The target is a phage tail protein.

Target sequence: MSATATILDAYCIRAATGTDASVNEAVGALAGKIPLSSIGTSLQDFVASVPQAVAAIDAARGDPDNLYITTSTEGDLDNAVWPGNGSTGTVGSGQTQPLGMTVPVDFVQNVSLWDYDDVSSDDLLGSIRIEESERGQGPIAKLATSAVEGSVYYVTYRVD

Starting minibinder sequence: DELMDEMLERARALDEAVEDAEKNNSTGKLYDVLDSLDDMARRPSNFSLEERKELFVFIFAIHMFIDRFLEERRRRQ

Predicted complex (target, then binder):
């Protein structure tokens, strides 16, 4: 009866650990090109600037996150569904982390991303909600963010 | 190309939504733009890995703009 979600990958726009001003500047500069009363060519300039913002994010040199993933809303590396065995994955701004793990979905399934910290409580990077009703729609991407940590990830998954 | 055309379409909708919000003091079209961006993200397999990065950065930049725009309006009230 339950569906299965395959979590395909996570794209990191901004890692929480590396509060990199250059990522903030790149996205802010792109957003600042959104004109309110401009001629049509300025809209084209906004869209044409997107690859430059991607390149700036890829060039960012902030510290990466030590990523692990749970289905629980509480962070505990011992309960991670990815990577598992007490490990983390290193993910920085501009990087796409392949995941390839599966979780069951019975109506709704939480998936939470965490930054591991061996000294203090782990930081929640963001969560997505996977729904059984998304079965058969192919790959889907959802935004996972934390207003507190400033992390920005897009998680891609498929429900079958 | 197709990604450029889709991004431009949403950028035009955003421009109209901002004008409507300022002129008519209405935020409904801004939320319609956000829904359209969410729909755009639901089909990433239509795009290459590099095009997906462009798509996601584009969507996030617009989210950031709309959030700040709405926050500024709230402060003025």

Every structure and binding effect described here comes from computation, and none has been measured.

The first mutant has asparagine in place of Pro44, a binder loop residue that rests against the target's Pro139. Predicted binding is sharply reduced, and the mutant has no reliable placement on the target. Proline offers a nonpolar ring and a constrained backbone, so a flexible, polar asparagine probably costs both packing and loop shape. The starting design remains the current lead.

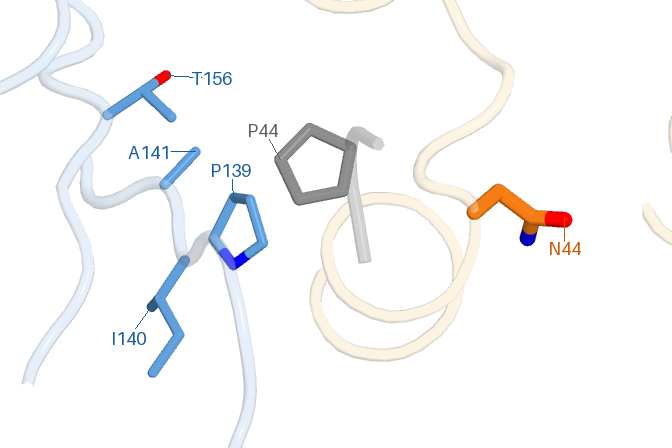
Asparagine (orange) in place of Pro44 (gray), overlaid on the earlier pose, with target Pro139, Ile140, Ala141 and Thr156 in blue. Throughout, dashed lines are the polar contacts of just the one model drawn; the description keeps to bonds found in a majority of the models.

Next come lysine in place of Glu19 and isoleucine in place of Glu54. Glu19, in helix 1, has no consistent partner on the target, while Glu54, in helix 3, lies against target Val50, Pro51 and Val54. The pair is predicted to boost binding. Lys19 makes no lasting contact either, Ile54 sits on Val50 and Pro51, and binder Val57 now reaches Val50 too. Replacing a charge with a hydrocarbon on this nonpolar patch is the likely benefit, although neither substitution is tested alone. Both carry forward into the current lead.

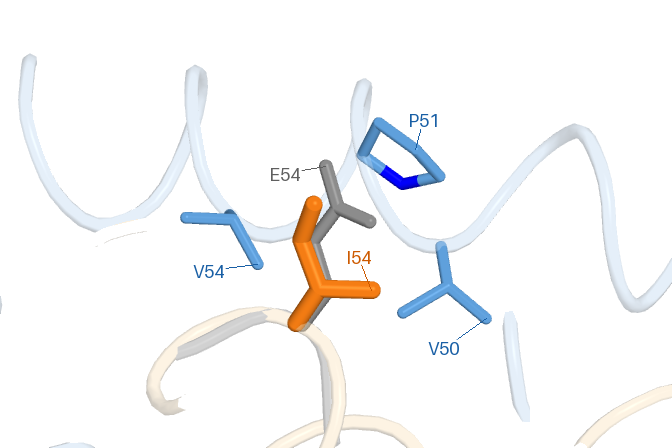
Isoleucine in place of Glu54, with target Val50, Pro51 and Val54.

Further along helix 3, phenylalanine goes in place of Ile59, which touches the target's Tyr154. This is predicted to diminish binding greatly, and no dependable complex emerges. An aromatic partner for tyrosine sounds attractive, but the larger, rigid ring may not fit the available space. Ile59 stays.

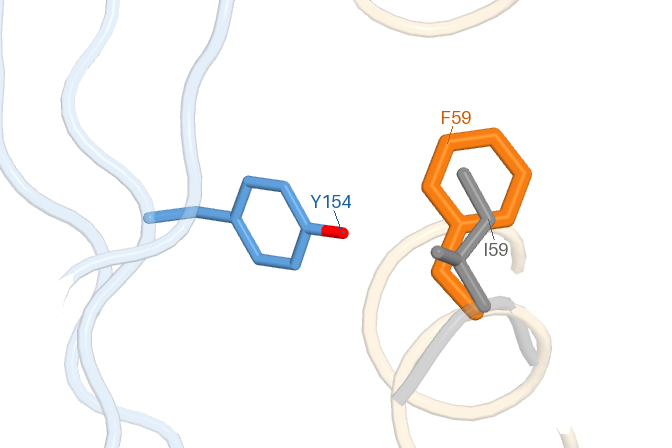
Phenylalanine in place of Ile59, overlaid on the earlier pose beside target Tyr154.

Another mutant combines methionine in place of Ile59 with glutamate in place of Arg68. Ile59 contacts target Tyr154, and Arg68, later in the same helix, only grazes target Ala31. Predicted binding is much reduced, with no trustworthy pose to inspect. Altered packing at 59, the charge reversal at 68 or their combination could be responsible, and neither substitution is kept.

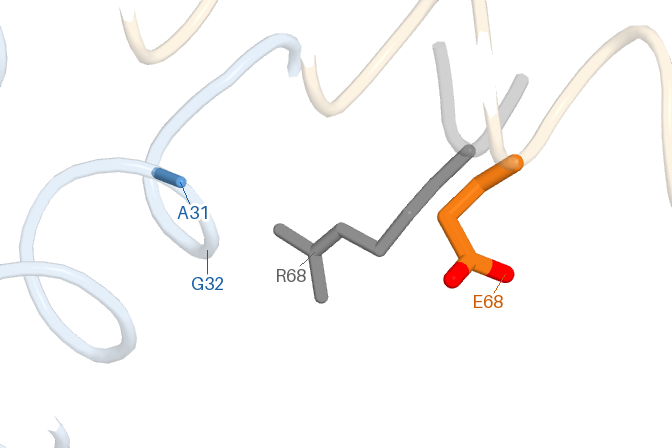
Glutamate in place of Arg68, overlaid on the earlier pose near target Ala31 and Gly32.

In helix 1, serine is tried in place of Met7, whose side chain covers the target's Val47 and Val50. The result is a large reduction in predicted binding, and the binder's position becomes uncertain. Serine is probably too short and too polar to cover those valines, so the current lead keeps its methionine.

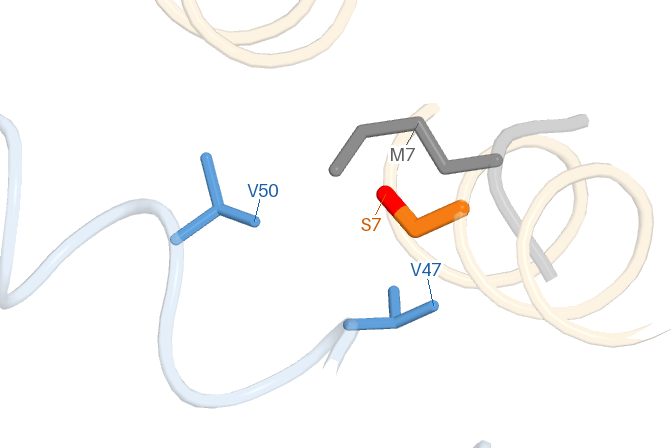
Serine in place of Met7, overlaid on the earlier pose with target Val47 and Val50.

One turn along, the binder gets phenylalanine in place of Ala11, which sits against target Phe46. Predicted binding is strongly reduced. Yet the ring touches target Ile34, Ile39, Ser42, Leu43 and Phe46, while binder Leu14 and Asp15 pick up Ile39 and binder Ala61 picks up Phe46. These added contacts do not explain the loss. Possibly alanine allows a close approach that a bulky ring disturbs. Ala11 is retained.

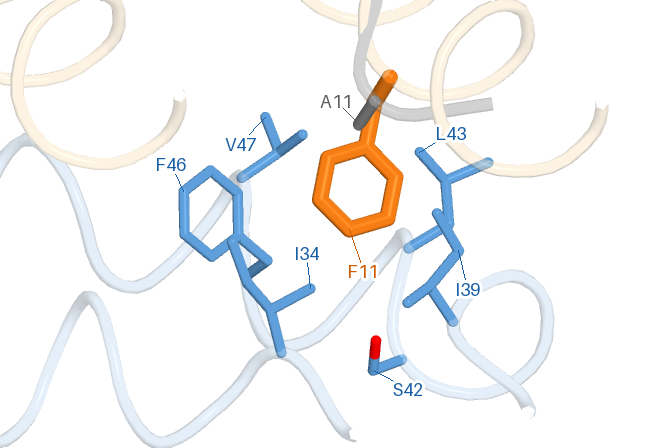
Phenylalanine in place of Ala11, among target Ile34, Ile39, Ser42, Leu43 and Phe46.

Tyrosine in place of Phe60 adds a hydroxyl to a helix 3 ring that contacts target Ile13, Val27 and Val152. Predicted binding is essentially unchanged. The tyrosine keeps those partners and also touches target Leu143, suggesting that the shared aromatic ring does the work and the hydroxyl is merely tolerated. The current lead stays as it is.

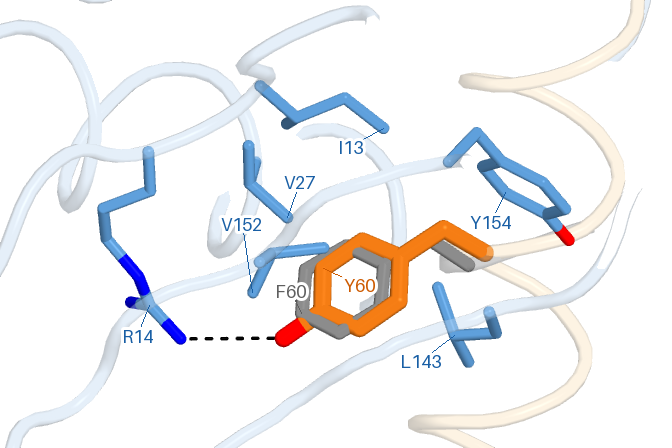
Tyrosine in place of Phe60, with target Ile13, Val27, Leu143 and Val152.

Near the start of helix 1, lysine goes in place of Met4, which leans on target Val47. This makes little difference to predicted binding. Lys4 only brushes the valine, and elsewhere binder Val18 gains contact with target Leu36. Close packing at position 4 seems dispensable, but the substitution is not adopted.

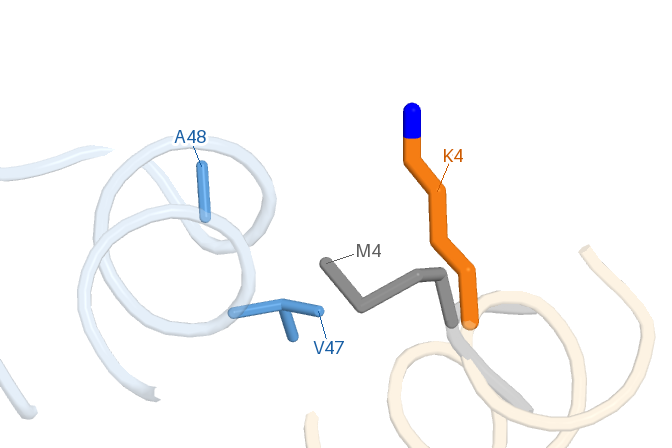
Lysine in place of Met4, beside target Val47 and Ala48.

Valine in place of Ile62 shortens a helix 3 side chain that meets the target's Phe46. Predicted binding stays about level. Val62 still reaches Phe46, and binder Ala61 now touches it as well, so the smaller branched residue apparently covers the ring adequately. The current lead keeps Ile62.

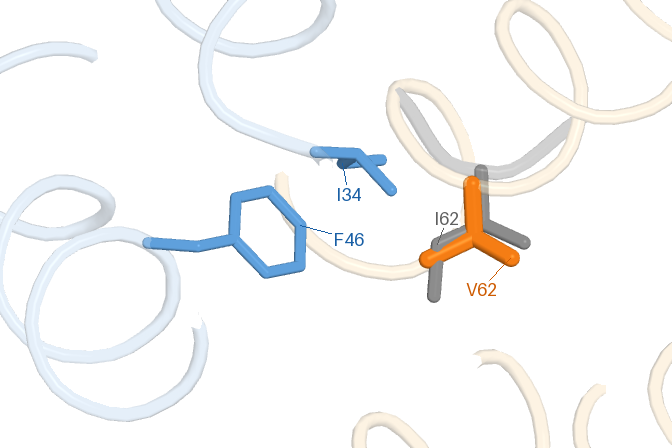
Valine in place of Ile62, with target Ile34 and Phe46.

The next mutant carries alanine in place of Leu14 and phenylalanine in place of Lys53. Leu14, in helix 1, contacts target Ile34. Lys53, in helix 3, lies along target Tyr11 and Val54 and hydrogen bonds to the backbone of target Gly94. Together the substitutions are predicted to diminish binding severely, leaving no well-defined complex. Alanine offers less nonpolar surface, and a phenylalanine side chain cannot donate that hydrogen bond. Either loss could matter, and both substitutions are dropped.

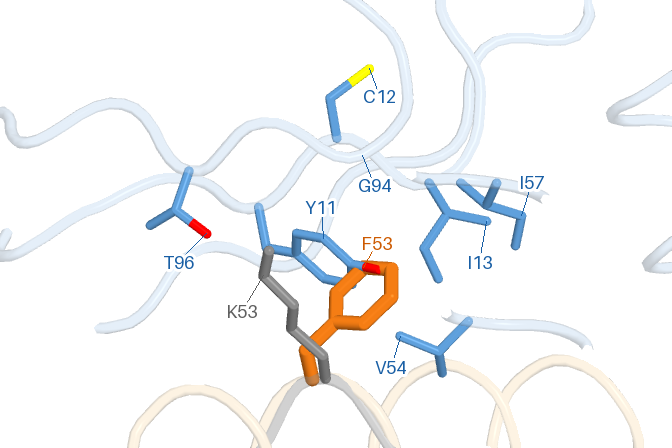
Phenylalanine in place of Lys53, overlaid on the earlier pose with target Tyr11, Val54, Gly94 and neighbors.

In helix 3, valine is put in place of Ala61, which touches target Leu30 in the current lead. Predicted binding is improved. Val61 contacts both Leu30 and the adjacent Ala31, while binder His63 gains target Leu143 and binder Ser45 loses target Pro139. The extra methyl groups probably fill nonpolar space that alanine leaves open. This mutant becomes the current lead.

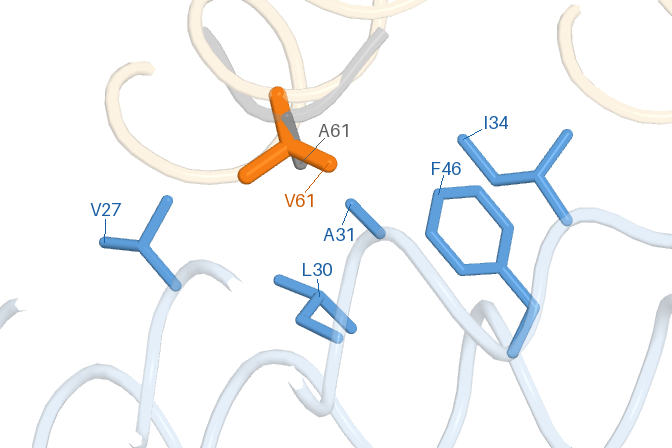
Valine in place of Ala61, with target Val27, Leu30, Ala31, Ile34 and Phe46.

On that background, glutamate in place of Arg12 is paired with tyrosine in place of Phe60. Arg12, in helix 1, rests on target Leu43, and Phe60 now contacts target Ile13, Val27, Leu143 and Val152. There is no appreciable change in predicted binding. Both new residues keep the same partners, so the Leu43 contact probably depends on the carbon stem at position 12 more than on its charge. Neither is carried forward.

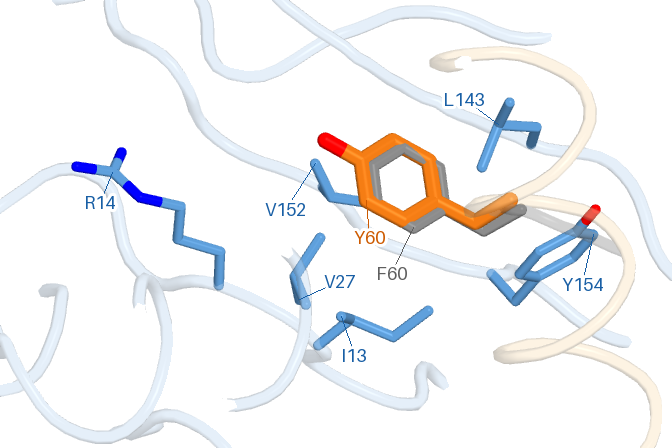
Tyrosine in place of Phe60, surrounded by target Ile13, Arg14, Val27, Leu143, Val152 and Tyr154.

Leucine in place of Glu22 alters a helix 1 position that only skims the target's Leu36. Predicted binding is about the same. The leucine makes equally marginal contact, so this position may be too far out for a hydrophobic side chain to help. Glu22 remains.

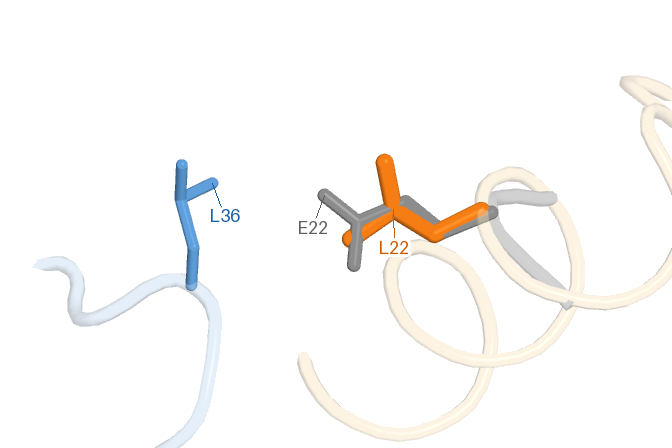
Leucine in place of Glu22, near target Leu36.

Two helix 3 neighbors then change together, with valine in place of Ile62 and arginine in place of His63. The original residues contact target Phe46 and Leu143, respectively. This mutant leaves predicted binding roughly unchanged. Val62 holds on to Phe46, whereas Arg63 hardly reaches Leu143, which suggests that close packing there is not essential. The current lead takes neither substitution.

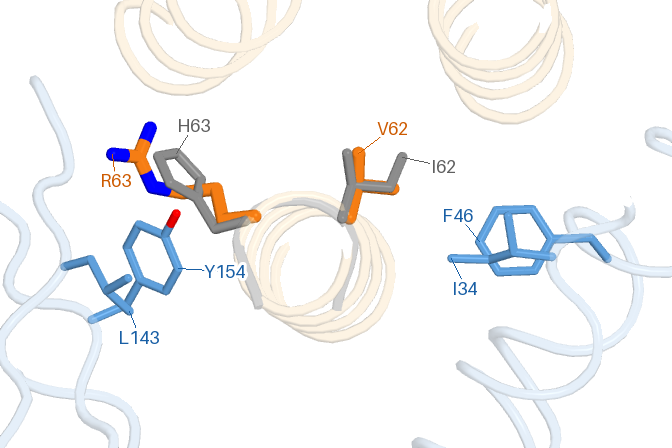
Valine in place of Ile62 and arginine in place of His63, with target Ile34, Phe46, Leu143 and Tyr154.

Leucine is next tried in place of Asp67, a helix 3 residue without a regular target contact. The substitution is predicted to diminish binding markedly. Leu67 finds no stable partner either, but the binder shifts, separating its Met7 from target Val50 and its His63 from target Leu143. Local contacts do not explain this, though an exposed hydrophobic residue might favor a different arrangement. Asp67 is kept.

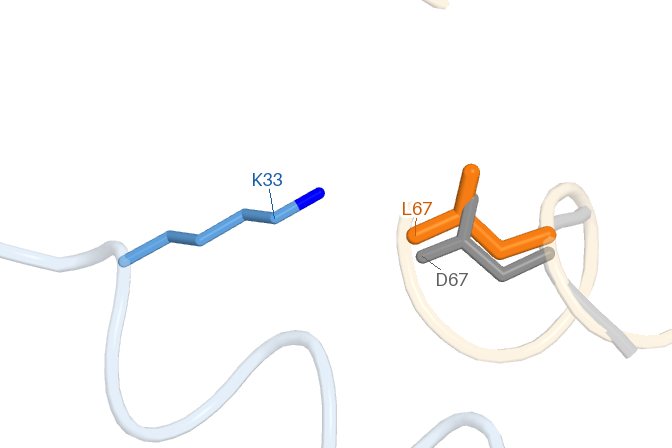
Leucine in place of Asp67 near target Lys33, with the earlier binder overlaid on the new pose.

Another mutant has isoleucine in place of His63, the binder residue lying against target Leu143. Predicted binding is greatly reduced, and no convincing bound arrangement appears. Since arginine is tolerated here alongside Val62, the position may prefer a polar side chain, or may lack room for branching close to the backbone. His63 stays.

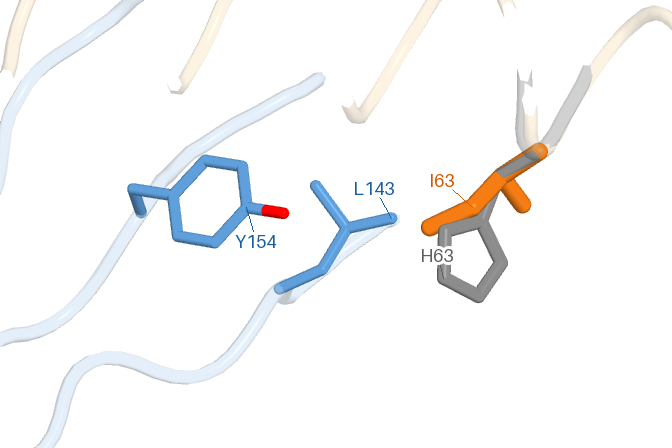
Isoleucine in place of His63, overlaid on the earlier pose with target Leu143 and Tyr154.

Methionine in place of Ile59, the binder's contact with target Tyr154, now appears on its own. Predicted binding is effectively unchanged. Met59 maintains that contact, and binder Ser45 regains target Pro139. A flexible chain seems to fit where phenylalanine does not. This also casts suspicion on Glu68 in the earlier double mutant, although that design lacks Val61, so the comparison is imperfect. The current lead retains Ile59.

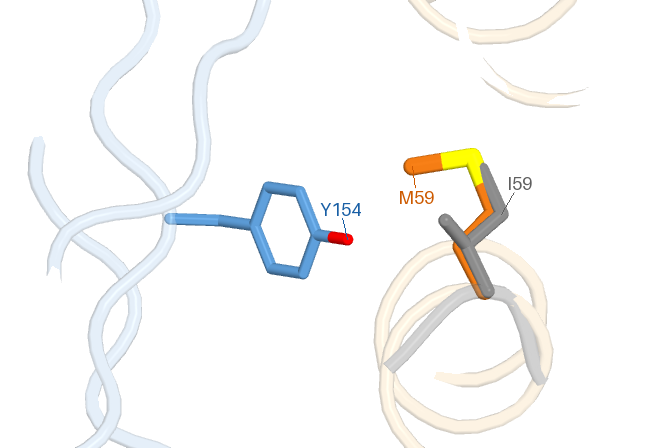
Methionine in place of Ile59, beside target Tyr154.

Valine in place of Pro44 is then combined with valine in place of Ile62. In the current lead, the loop proline touches target Pro139 and Ile140, and the isoleucine touches target Phe46. The combination is predicted to diminish binding steeply, and the binder cannot be placed with confidence. Because Val62 is tolerated in other mutants, losing the proline is the likelier cause. Neither polar asparagine nor nonpolar valine appears able to stand in for it, which points to its ring shape or backbone constraint. Both substitutions are discarded.

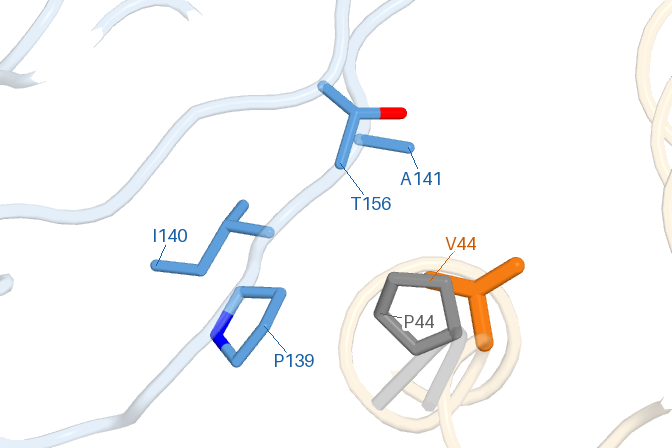
Valine in place of Pro44, overlaid on the earlier pose with target Pro139, Ile140, Ala141 and Thr156.

The best design overall has lysine in place of Glu19, isoleucine in place of Glu54 and valine in place of Ala61, and its predicted binding is improved over the start.

Final sequence: DELMDEMLERARALDEAVKDAEKNNSTGKLYDVLDSLDDMARRPSNFSLEERKILFVFIFVIHMFIDRFLEERRRRQ

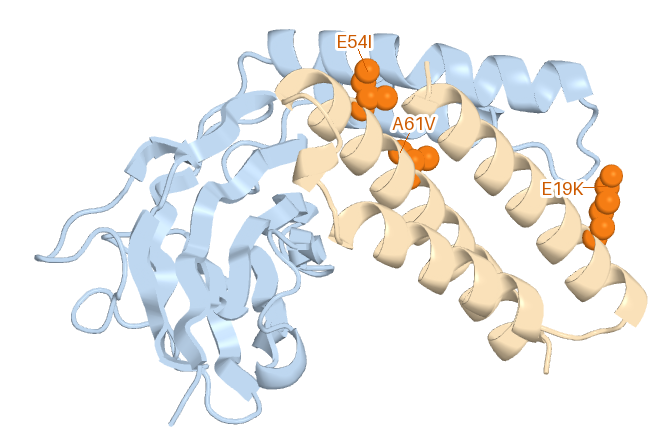
The whole final complex, with the target in pale blue, the binder in pale orange, and binder Lys19, Ile54 and Val61 as orange spheres.

For this target, the predictions favor a largely nonpolar binder face with carefully sized side chains. Helix 3 supplies most of it. Valine is preferred to alanine at 61, against target Leu30 and Ala31, and an aliphatic residue probably suits 54, against target Val50 and Pro51. Position 60 accepts phenylalanine or tyrosine, 59 isoleucine or methionine, and 62 isoleucine or valine. Binder Phe56, Val57, Phe58, Met64 and Phe65 extend this face in the model, but their preferences are untested. On helix 1, the predictions favor a long hydrophobic residue at 7, over target Val47 and Val50, and a small one at 11, against target Phe46. Positions 4, 12 and 22 look more forgiving.

Around that core, the predictions favor keeping binder Pro44 against target Pro139 and Ile140. The modelled polar contacts also look worth preserving, though none is tested in isolation. Binder Ala41 forms a backbone hydrogen bond with target Ala141, binder Arg42 pairs with target Glu134 and Gln137, and binder Lys53 makes a salt bridge to target Asp58 and a hydrogen bond to the Gly94 backbone. The changes to avoid, by these predictions, are a bulky ring at binder position 11 or 59, a short polar residue at 7, loss of the proline at 44, isoleucine at 63, leucine at 67 and possibly an acidic residue at 68.